# Shaping a minibinder for a DUF1858 protein

How can a small helical protein grip a surface where oily side chains, exposed loop backbone and charged groups lie close together? It must cover the nonpolar parts without leaving polar groups buried and unpaired. The target posing this problem is a DUF1858 domain-containing protein from Alphaproteobacteria.

Target sequence, possibly a single domain: MPEPILSMIVADLMNAEPETVPVFVRNRMACPGCVMAPFMTVREAAREYGLKPEALAAELAEAMAGEDVGPEARSPALP

Starting binder: SMAWFYQALDLMSDDEKEESYRRQARMLGAESPDEVKRKLLELARESGVSVDEVAEMFDILMERIEARRAQ

Structure prediction before any mutation:
């Protein structure tokens, strides 16, 4: 659900889920290249850039589920 | 791991990298790269974030900004 993502630190999320990096960049959130990412939650970052926190969380969730399928149509983890 | 940082920098334009530095400076109330770095490292210590990784990220960002401006 979006609420757990909003409480995550931006850098921790990107570190754990590399698929989320393009989401932050395309939303013009310079924080991915900003060294402040380790210190801000997703919610705080959304607020700094005037984005709806819940909409950003939904984009992030889609990327983590593989819906934003840049390199592959399915999860890269295969059994 | 710093893979997300390198990935982000590769996706960002030169202007976006420079704006990122300036926004960090404004958020920290700092007026020079040395002061920005010092404050970032203090935040890393207080937050339990790797000081070495934060230092390296800042140095890489500045290197990318300055390499492009030198052209």
């Amino acid at each position: 659900m979006p609420e757990p993502i909003l409480s995550m630190i931006v850098a921790d999320l990107m570190n754990a889920e590399p698929e989320t990096v393009p989401v932050f960049v395309r939303n013009r959130m310079a924080c991915p290249g900003c060294v402040m990412a380790p210190f801000m939650t997703v919610r705080e970052a959304a607020r700094e850039y005037g984005l709806k926190p819940e909409a950003l969380a939904a984009e992030l969730a889609e990327a983590m589920a593989g819906e934003d399928v840049g390199p592959e149509a399915r999860s890269p983890a295969l059994p | 791991s710093m893979a997300w940082f390198y990935q982000a920098l590769d996706l960002m334009s030169d202007d976006e990298k420079e704006e990122s530095y300036r926004r960090q400076a404004r958020m920290l109330g700092a007026e020079s790269p040395d002061e920005v770095k010092r404050k970032l490292l203090e935040l890393a210590r207080e937050s339990g974030v790797s000081v070495d990784e934060v230092a390296e990220m800042f140095d890489i960002l500045m290197e990318r900004i300055e390499a492009r401006r030198a052209q």

All structures and binding outcomes here are predictions, with no experimental measurements behind them. Each step mutates the parent, the best binder so far, and is compared with it. Target residues are labelled as such, and all others belong to the binder.

## M12Q and M57L

What happens when two methionines become glutamine and leucine?

The design ranks lower. Met12, in a loop, rests against target Ala30 and Gly33, whereas Gln12 finds no lasting partner. In helix 4, Leu57 only grazes target Val35, which Met57 covers. Either loss could matter.

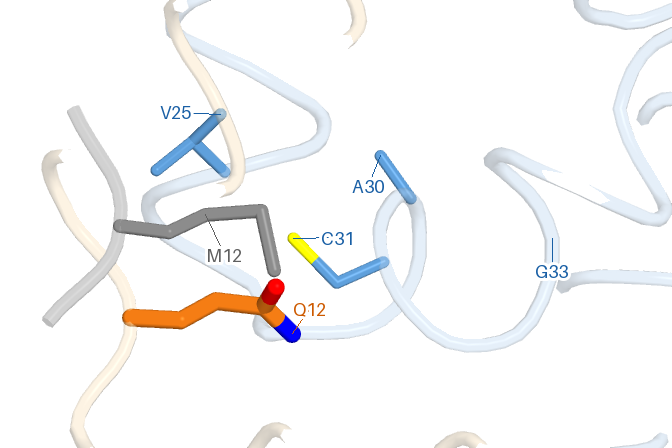
M12Q is shown near target Ala30 and Gly33, with the old side chain gray, the new one orange and target residues blue. Each close-up shows one of several predicted models, with close polar atoms joined by dashes; the discussion ignores those that don't recur across predictions.

## M12Y and Q24W

How do aromatic rings fare at positions 12 and 24?

They are predicted to weaken binding. Tyr12 meets target Ala30, Cys31 and Cys34. In helix 2, Trp24 touches the same loop but lacks Gln24's hydrogen bond to the target Val35 backbone. Helix 1 contacts also shift, suggesting that the bulk disturbs the fit.

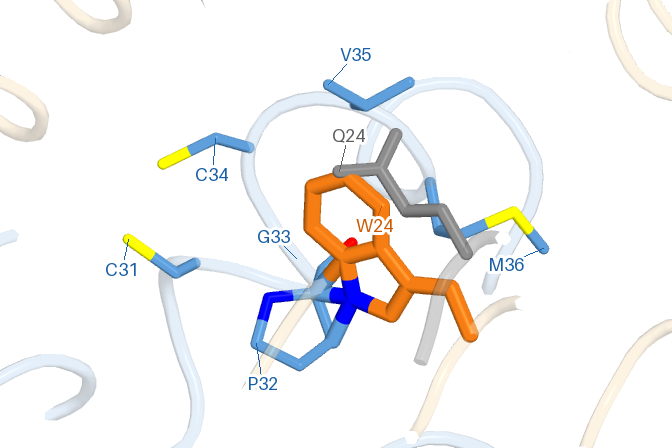
Q24W appears beside the target loop from Cys31 to Met36.

## L9M and S47L

What do methionine at 9 and leucine at 47 do?

Predicted affinity is lower. Met9 loses Leu9's faint touch on target Gly33, while Leu47 in helix 3 meets target Phe39 as serine does. Binder Trp4 and Arg23 gain polar interactions, so the contacts do not readily explain the drop.

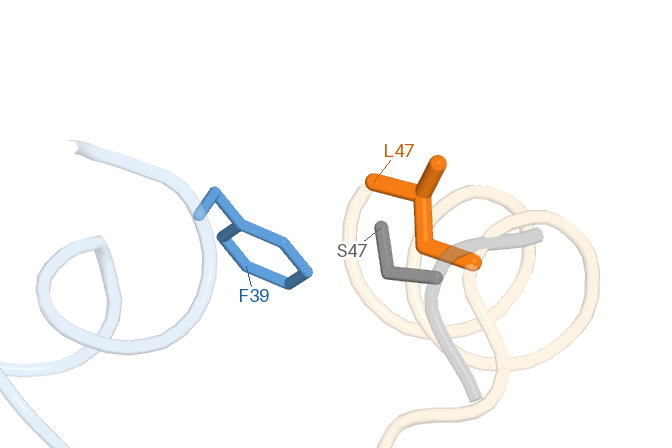
S47L is drawn with target Phe39.

## W4Y and E19R

Does a smaller ring at 4, with a charge reversal at 19, matter?

The rank is about the same. Tyr4 in helix 1 keeps tryptophan's contacts with target Ala11, Met14 and Asn15, perhaps the important ones, while losing target Pro32 and Ala37. Neither residue at 19 engages the target steadily. The parent stays.

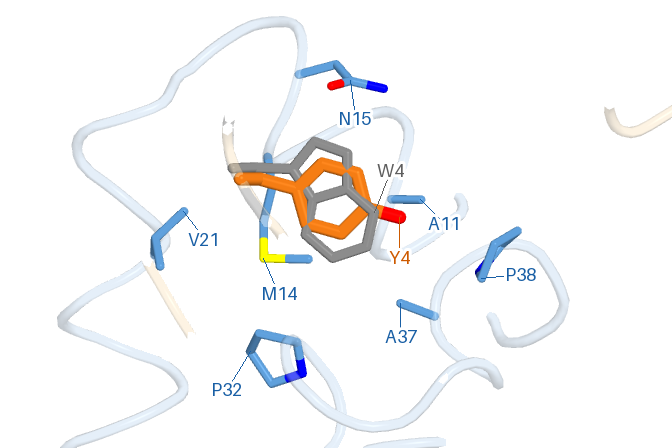
W4Y faces target Ala11, Met14 and Asn15.

## Q7R and S47K

What comes of positive charges at 7 and 47?

Predicted binding is essentially unchanged, and neither is kept. Arg7 lies against target Val21 and Lys47 against target Phe39, like their predecessors. Neither charge forms a salt bridge.

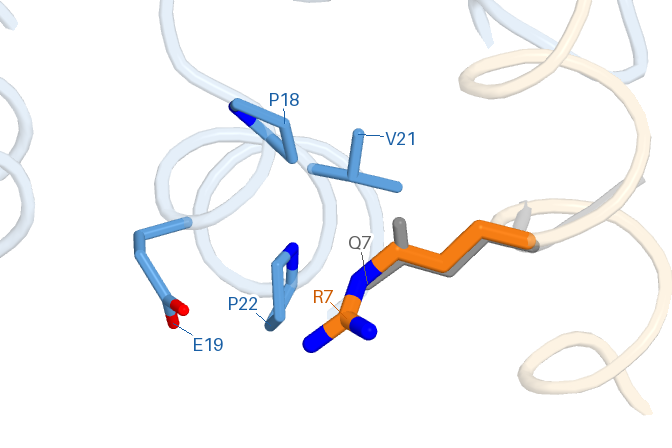
Q7R is shown with target Pro18, Glu19, Val21 and Pro22.

## W4I and Q7L

How does helix 1 respond to isoleucine at 4 and leucine at 7?

The design is less likely to bind, by the model. In the parent, Trp4 spans a patch around target Met14, and Gln7 touches target Val21. The mutant cannot be placed reliably, so blaming the lost ring is only an inference.

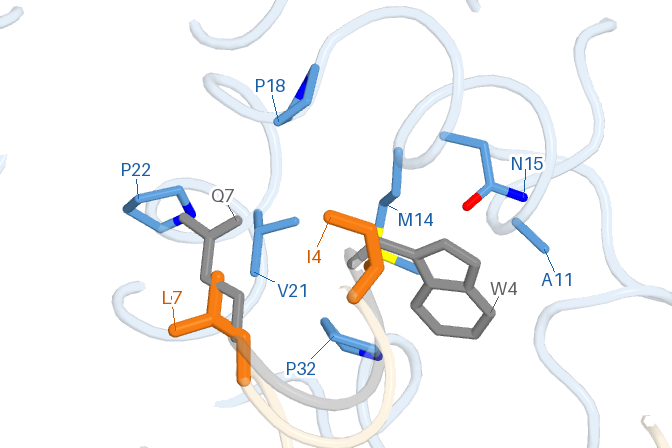
W4I and Q7L appear near target Met14, Asn15 and Val21.

## Q24Y and A44T

What if Gln24 becomes tyrosine and Ala44 becomes threonine?

The pair ranks lower. Gln24 bonds to the target Val35 backbone, and Ala44 sits against target Phe39. Larger replacements might crowd these sites, but the mutant's modelled position is too uncertain to tell.

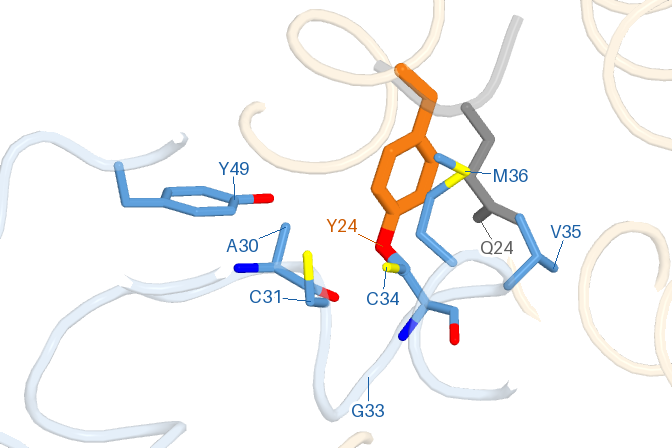
Q24Y is drawn beside target Cys34, Val35 and Met36.

## M12W and S20E

Do tryptophan at 12 and glutamate at 20 suit the site?

Together they are predicted to destabilize the complex. Met12 touches the target loop, where Ser20 hydrogen-bonds to the backbone of target Ala30, Gly33 and Cys34. Glutamate is longer and lacks serine's hydroxyl donor, a possible cause, though no dependable structure emerges.

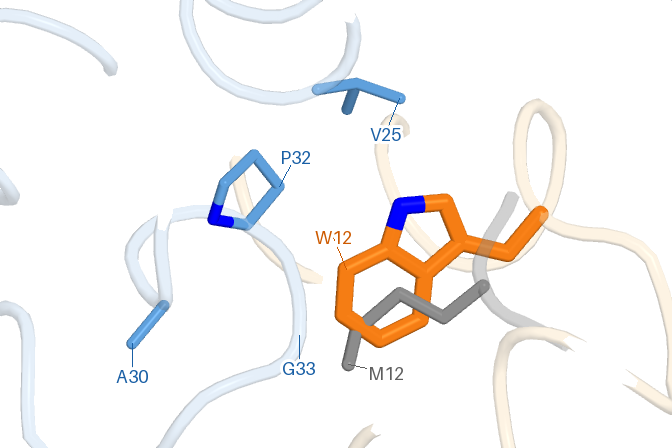
M12W appears with target Val25, Ala30, Pro32 and Gly33.

## A8M and S47R

What follows from lengthening Ala8 to methionine and Ser47 to arginine?

Predicted affinity is higher, and this design becomes the parent. Where Ala8 touches target Pro32, Met8 reaches target Met14, Val21 and Val25, a nonpolar patch suited to its flexible chain. Arg47 keeps the contact with target Phe39 and adds a hydrogen bond to its backbone. Binder Arg23 also bonds with target Glu48 and Tyr49. Neither mutation can be credited alone.

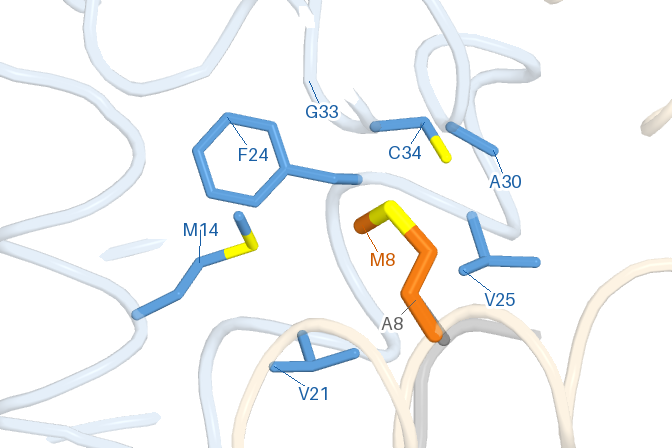
A8M is shown among target Met14, Val21 and Val25.

## E16L and Q24T

How does helix 2 fare with leucine at 16 and threonine at 24?

The design ranks higher, and both mutations carry forward. Glu16 only brushes the target, whereas Leu16 settles against target Arg28 and Ala30. Gln24, already without its backbone hydrogen bond in this parent, touches target Val35; compact Thr24 adds target Met36. Closer nonpolar packing at either position may explain the gain.

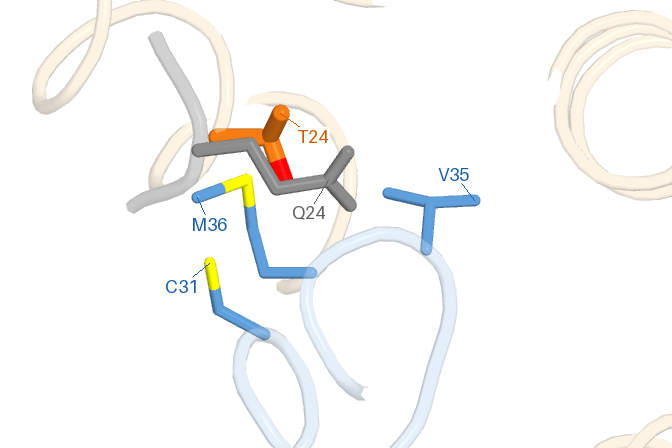
Q24T sits beside target Cys31, Val35 and Met36.

## V54L and E63A

What about leucine at 54 and alanine at 63, in helix 4?

Predicted affinity holds roughly level, so the parent remains. Leu54 meets target Phe39 as valine does, and position 63 has no steady target partner either way.

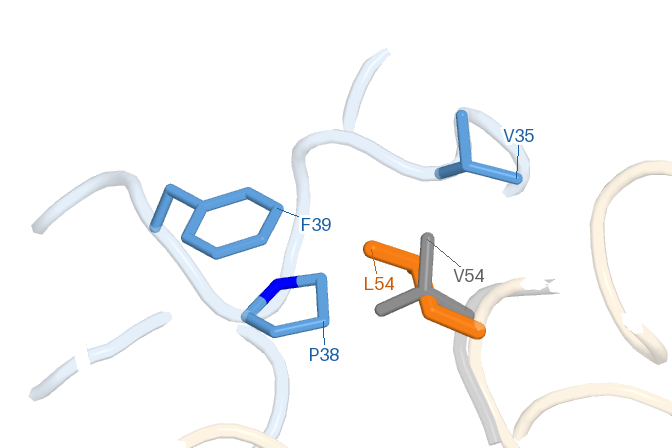
V54L is drawn with target Val35, Pro38 and Phe39.

## L40F and R47L

Does helix 3 favor phenylalanine at 40 with leucine at 47?

The combination is predicted to weaken binding. Phe40 extends leucine's contact with target Val35 to target Met36 and Phe39. However, Leu47 loses arginine's hydrogen bond and hardly reaches target Phe39, while Met27 loses target Cys31 and Met40. These losses may outweigh the gain.

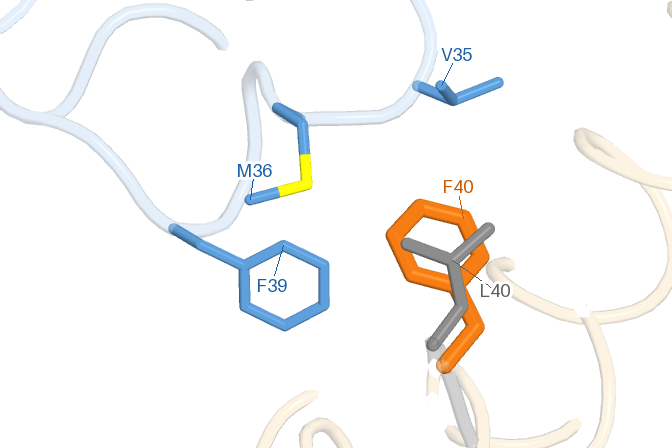
L40F appears near target Val35, Met36 and Phe39.

## W4I and L43Y

What happens when isoleucine at 4 accompanies tyrosine at 43?

The design ranks far lower. Tyr43 keeps leucine's contact with target Phe39, but Ile4 trades target Ala11, Cys34 and Ala37 for target Pro18 and Val21. Binder Gln7 and Met8 also lose contacts. Isoleucine probably cannot fill the space of a broad ring.

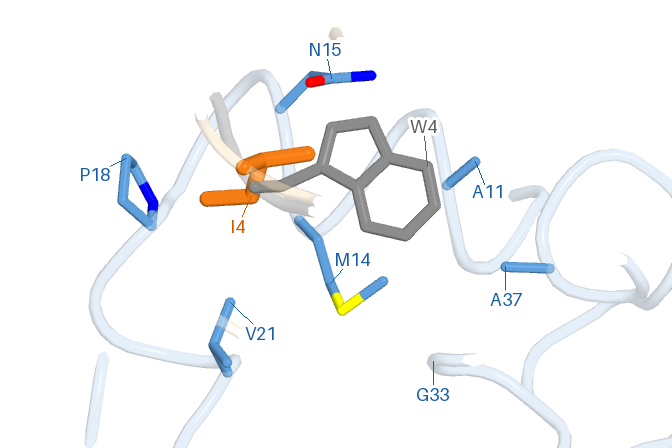
W4I is shown with target Ala11, Met14, Pro18 and Val21.

## F5V and L61I

How do the branched side chains valine and isoleucine behave at 5 and 61?

Binding is less likely, by the model. Phe5 touches target Cys34, a contact that the shorter Val5 loses. Ile61 keeps leucine's contact with that cysteine and adds target Val35, making the missing ring the likelier cause.

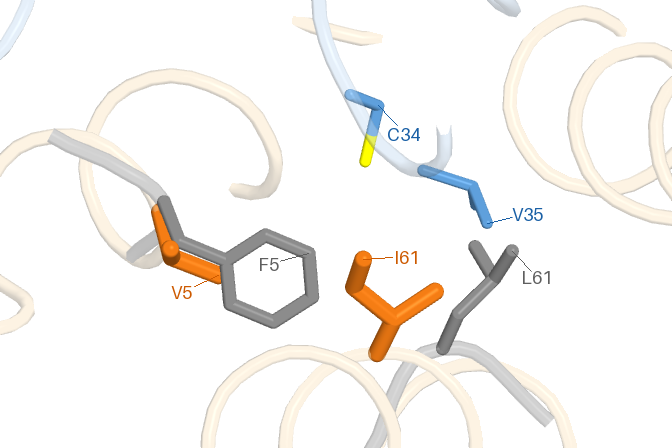
L61I and F5V are drawn with target Cys34 and Val35.

## L40I and F58I

What does isoleucine do at both 40 and 58?

The rank hardly moves, and the parent is retained. Ile40 adds target Met36 and Phe39, and Ile58 meets target Val35 more fully than phenylalanine does. Extra contacts need not raise predicted affinity.

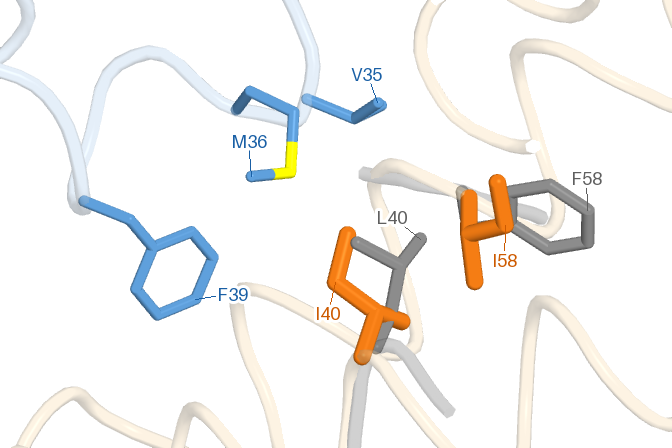
L40I and F58I appear with target Val35, Met36 and Phe39.

## M12W and R47A

What if position 12 grows to tryptophan while 47 shrinks to alanine?

Predicted affinity is much lower. Trp12 spreads beyond target Ala30 to target Val25, Gly33 and Cys34, but Leu11 loses target Pro22, and binder Glu19 loses its salt bridge to target Arg28. Ala47 touches target Phe39 without arginine's hydrogen bond. The large ring may displace its neighbors, though either mutation could contribute.

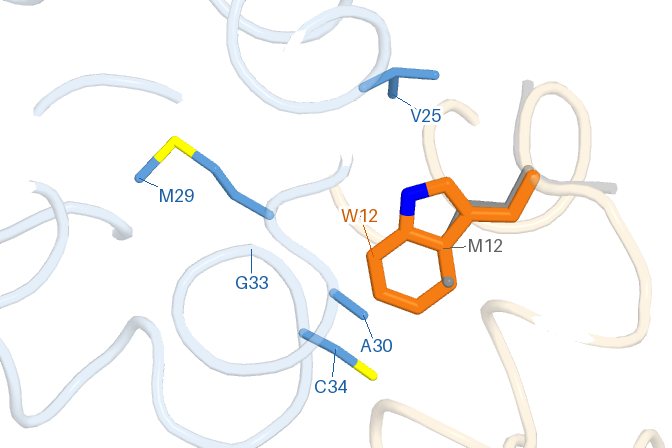
M12W lies near target Val25, Ala30, Gly33 and Cys34.

## Q7K and A44L

How do lysine at 7 and leucine at 44 compare with the parent?

They rank lower. Lys7 touches target Val21 and Pro22 but loses Gln7's hydrogen bond to the target Pro18 backbone. Leu44 adds bulk against target Phe39 without finding new partners. Either could be responsible.

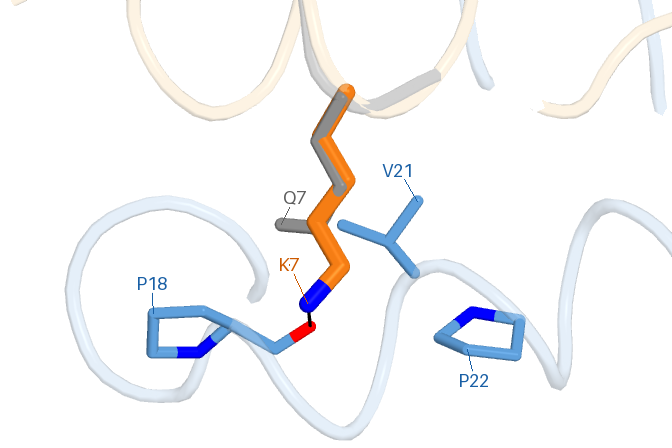
Q7K is shown beside target Pro18, Val21 and Pro22.

## Q7R and R68A

What results from adding arginine at 7 and replacing Arg68 with alanine?

The pair is predicted to strengthen binding and is kept. Arg7 preserves glutamine's contacts with target Pro18 and Val21 and adds a salt bridge to target Glu19. Position 68 has no steady target contact, so Arg7 is the likelier contributor. It forms no such bridge in the earlier step with S47K, suggesting that context matters.

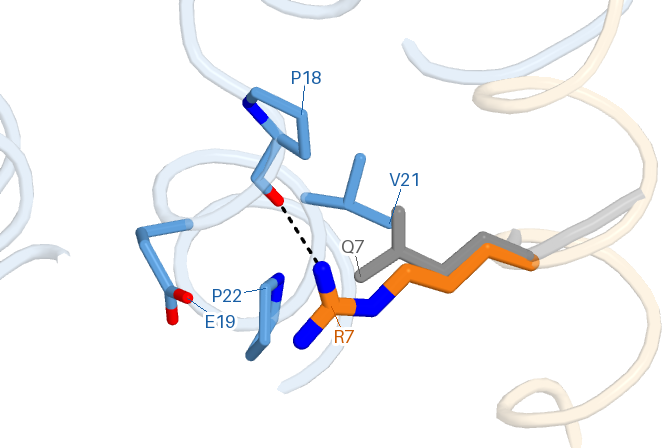
Q7R appears among target Pro18, Glu19, Val21 and Pro22.

## R47M and V49K

What do methionine at 47 and lysine at 49 change?

Predicted binding is about equal, and the parent stands. Lys49 lies against target Pro38 and Phe39 as valine does. Met47 still touches target Phe39 without a hydrogen bond, so that bond appears dispensable here.

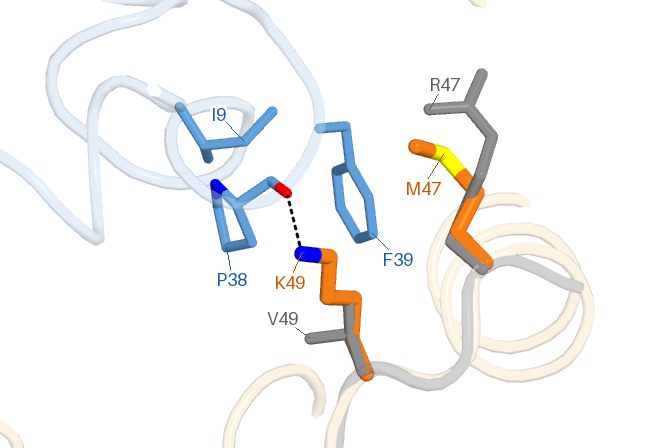
V49K and R47M are drawn with target Ile9, Pro38 and Phe39.

## What does this target want from a binder?

The best design carries Q7R, A8M, E16L, Q24T, S47R and R68A. It ranks far above the start, with a confidently predicted interface.

Final binder: SMAWFYRMLDLMSDDLKEESYRRTARMLGAESPDEVKRKLLELARERGVSVDEVAEMFDILMERIEAARAQ

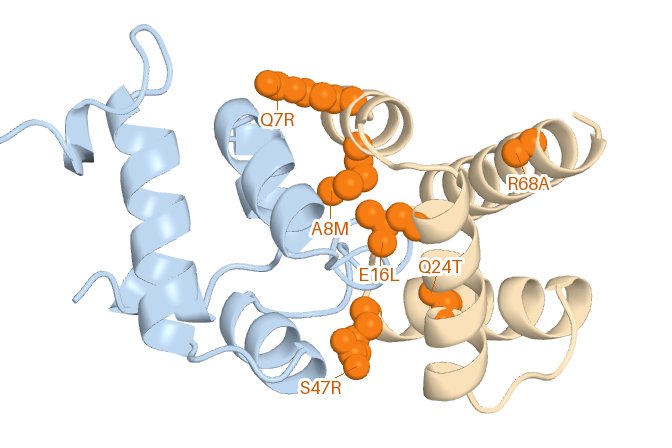
The whole complex is shown with the target pale blue, the binder pale orange and the mutated side chains as orange spheres.

The predictions favor broad nonpolar coverage supported by polar partners, although paired mutations leave individual preferences tentative. On helix 1, they favor aromatic rings at 4 and 5, methionine at 8 for the patch around target Val21, and arginine at 7 beside target Glu19.

Along the target loop from Arg28 to Met36, they favor flexible Met12, nonpolar Leu16, and small Ser20 and Thr24. Binder Asp15 and Glu19 pair with target Arg28, and Arg23 with target Glu48. Leu40, Leu43, Ala44 and Val54 surround target Phe39, joined by a long side chain at 47, either arginine or methionine.

The predictions disfavor designs with isoleucine at 4, valine at 5, glutamine at 12, aromatic rings at 12 or 24, glutamate at 20, larger residues at 44, or leucine or alanine at 47.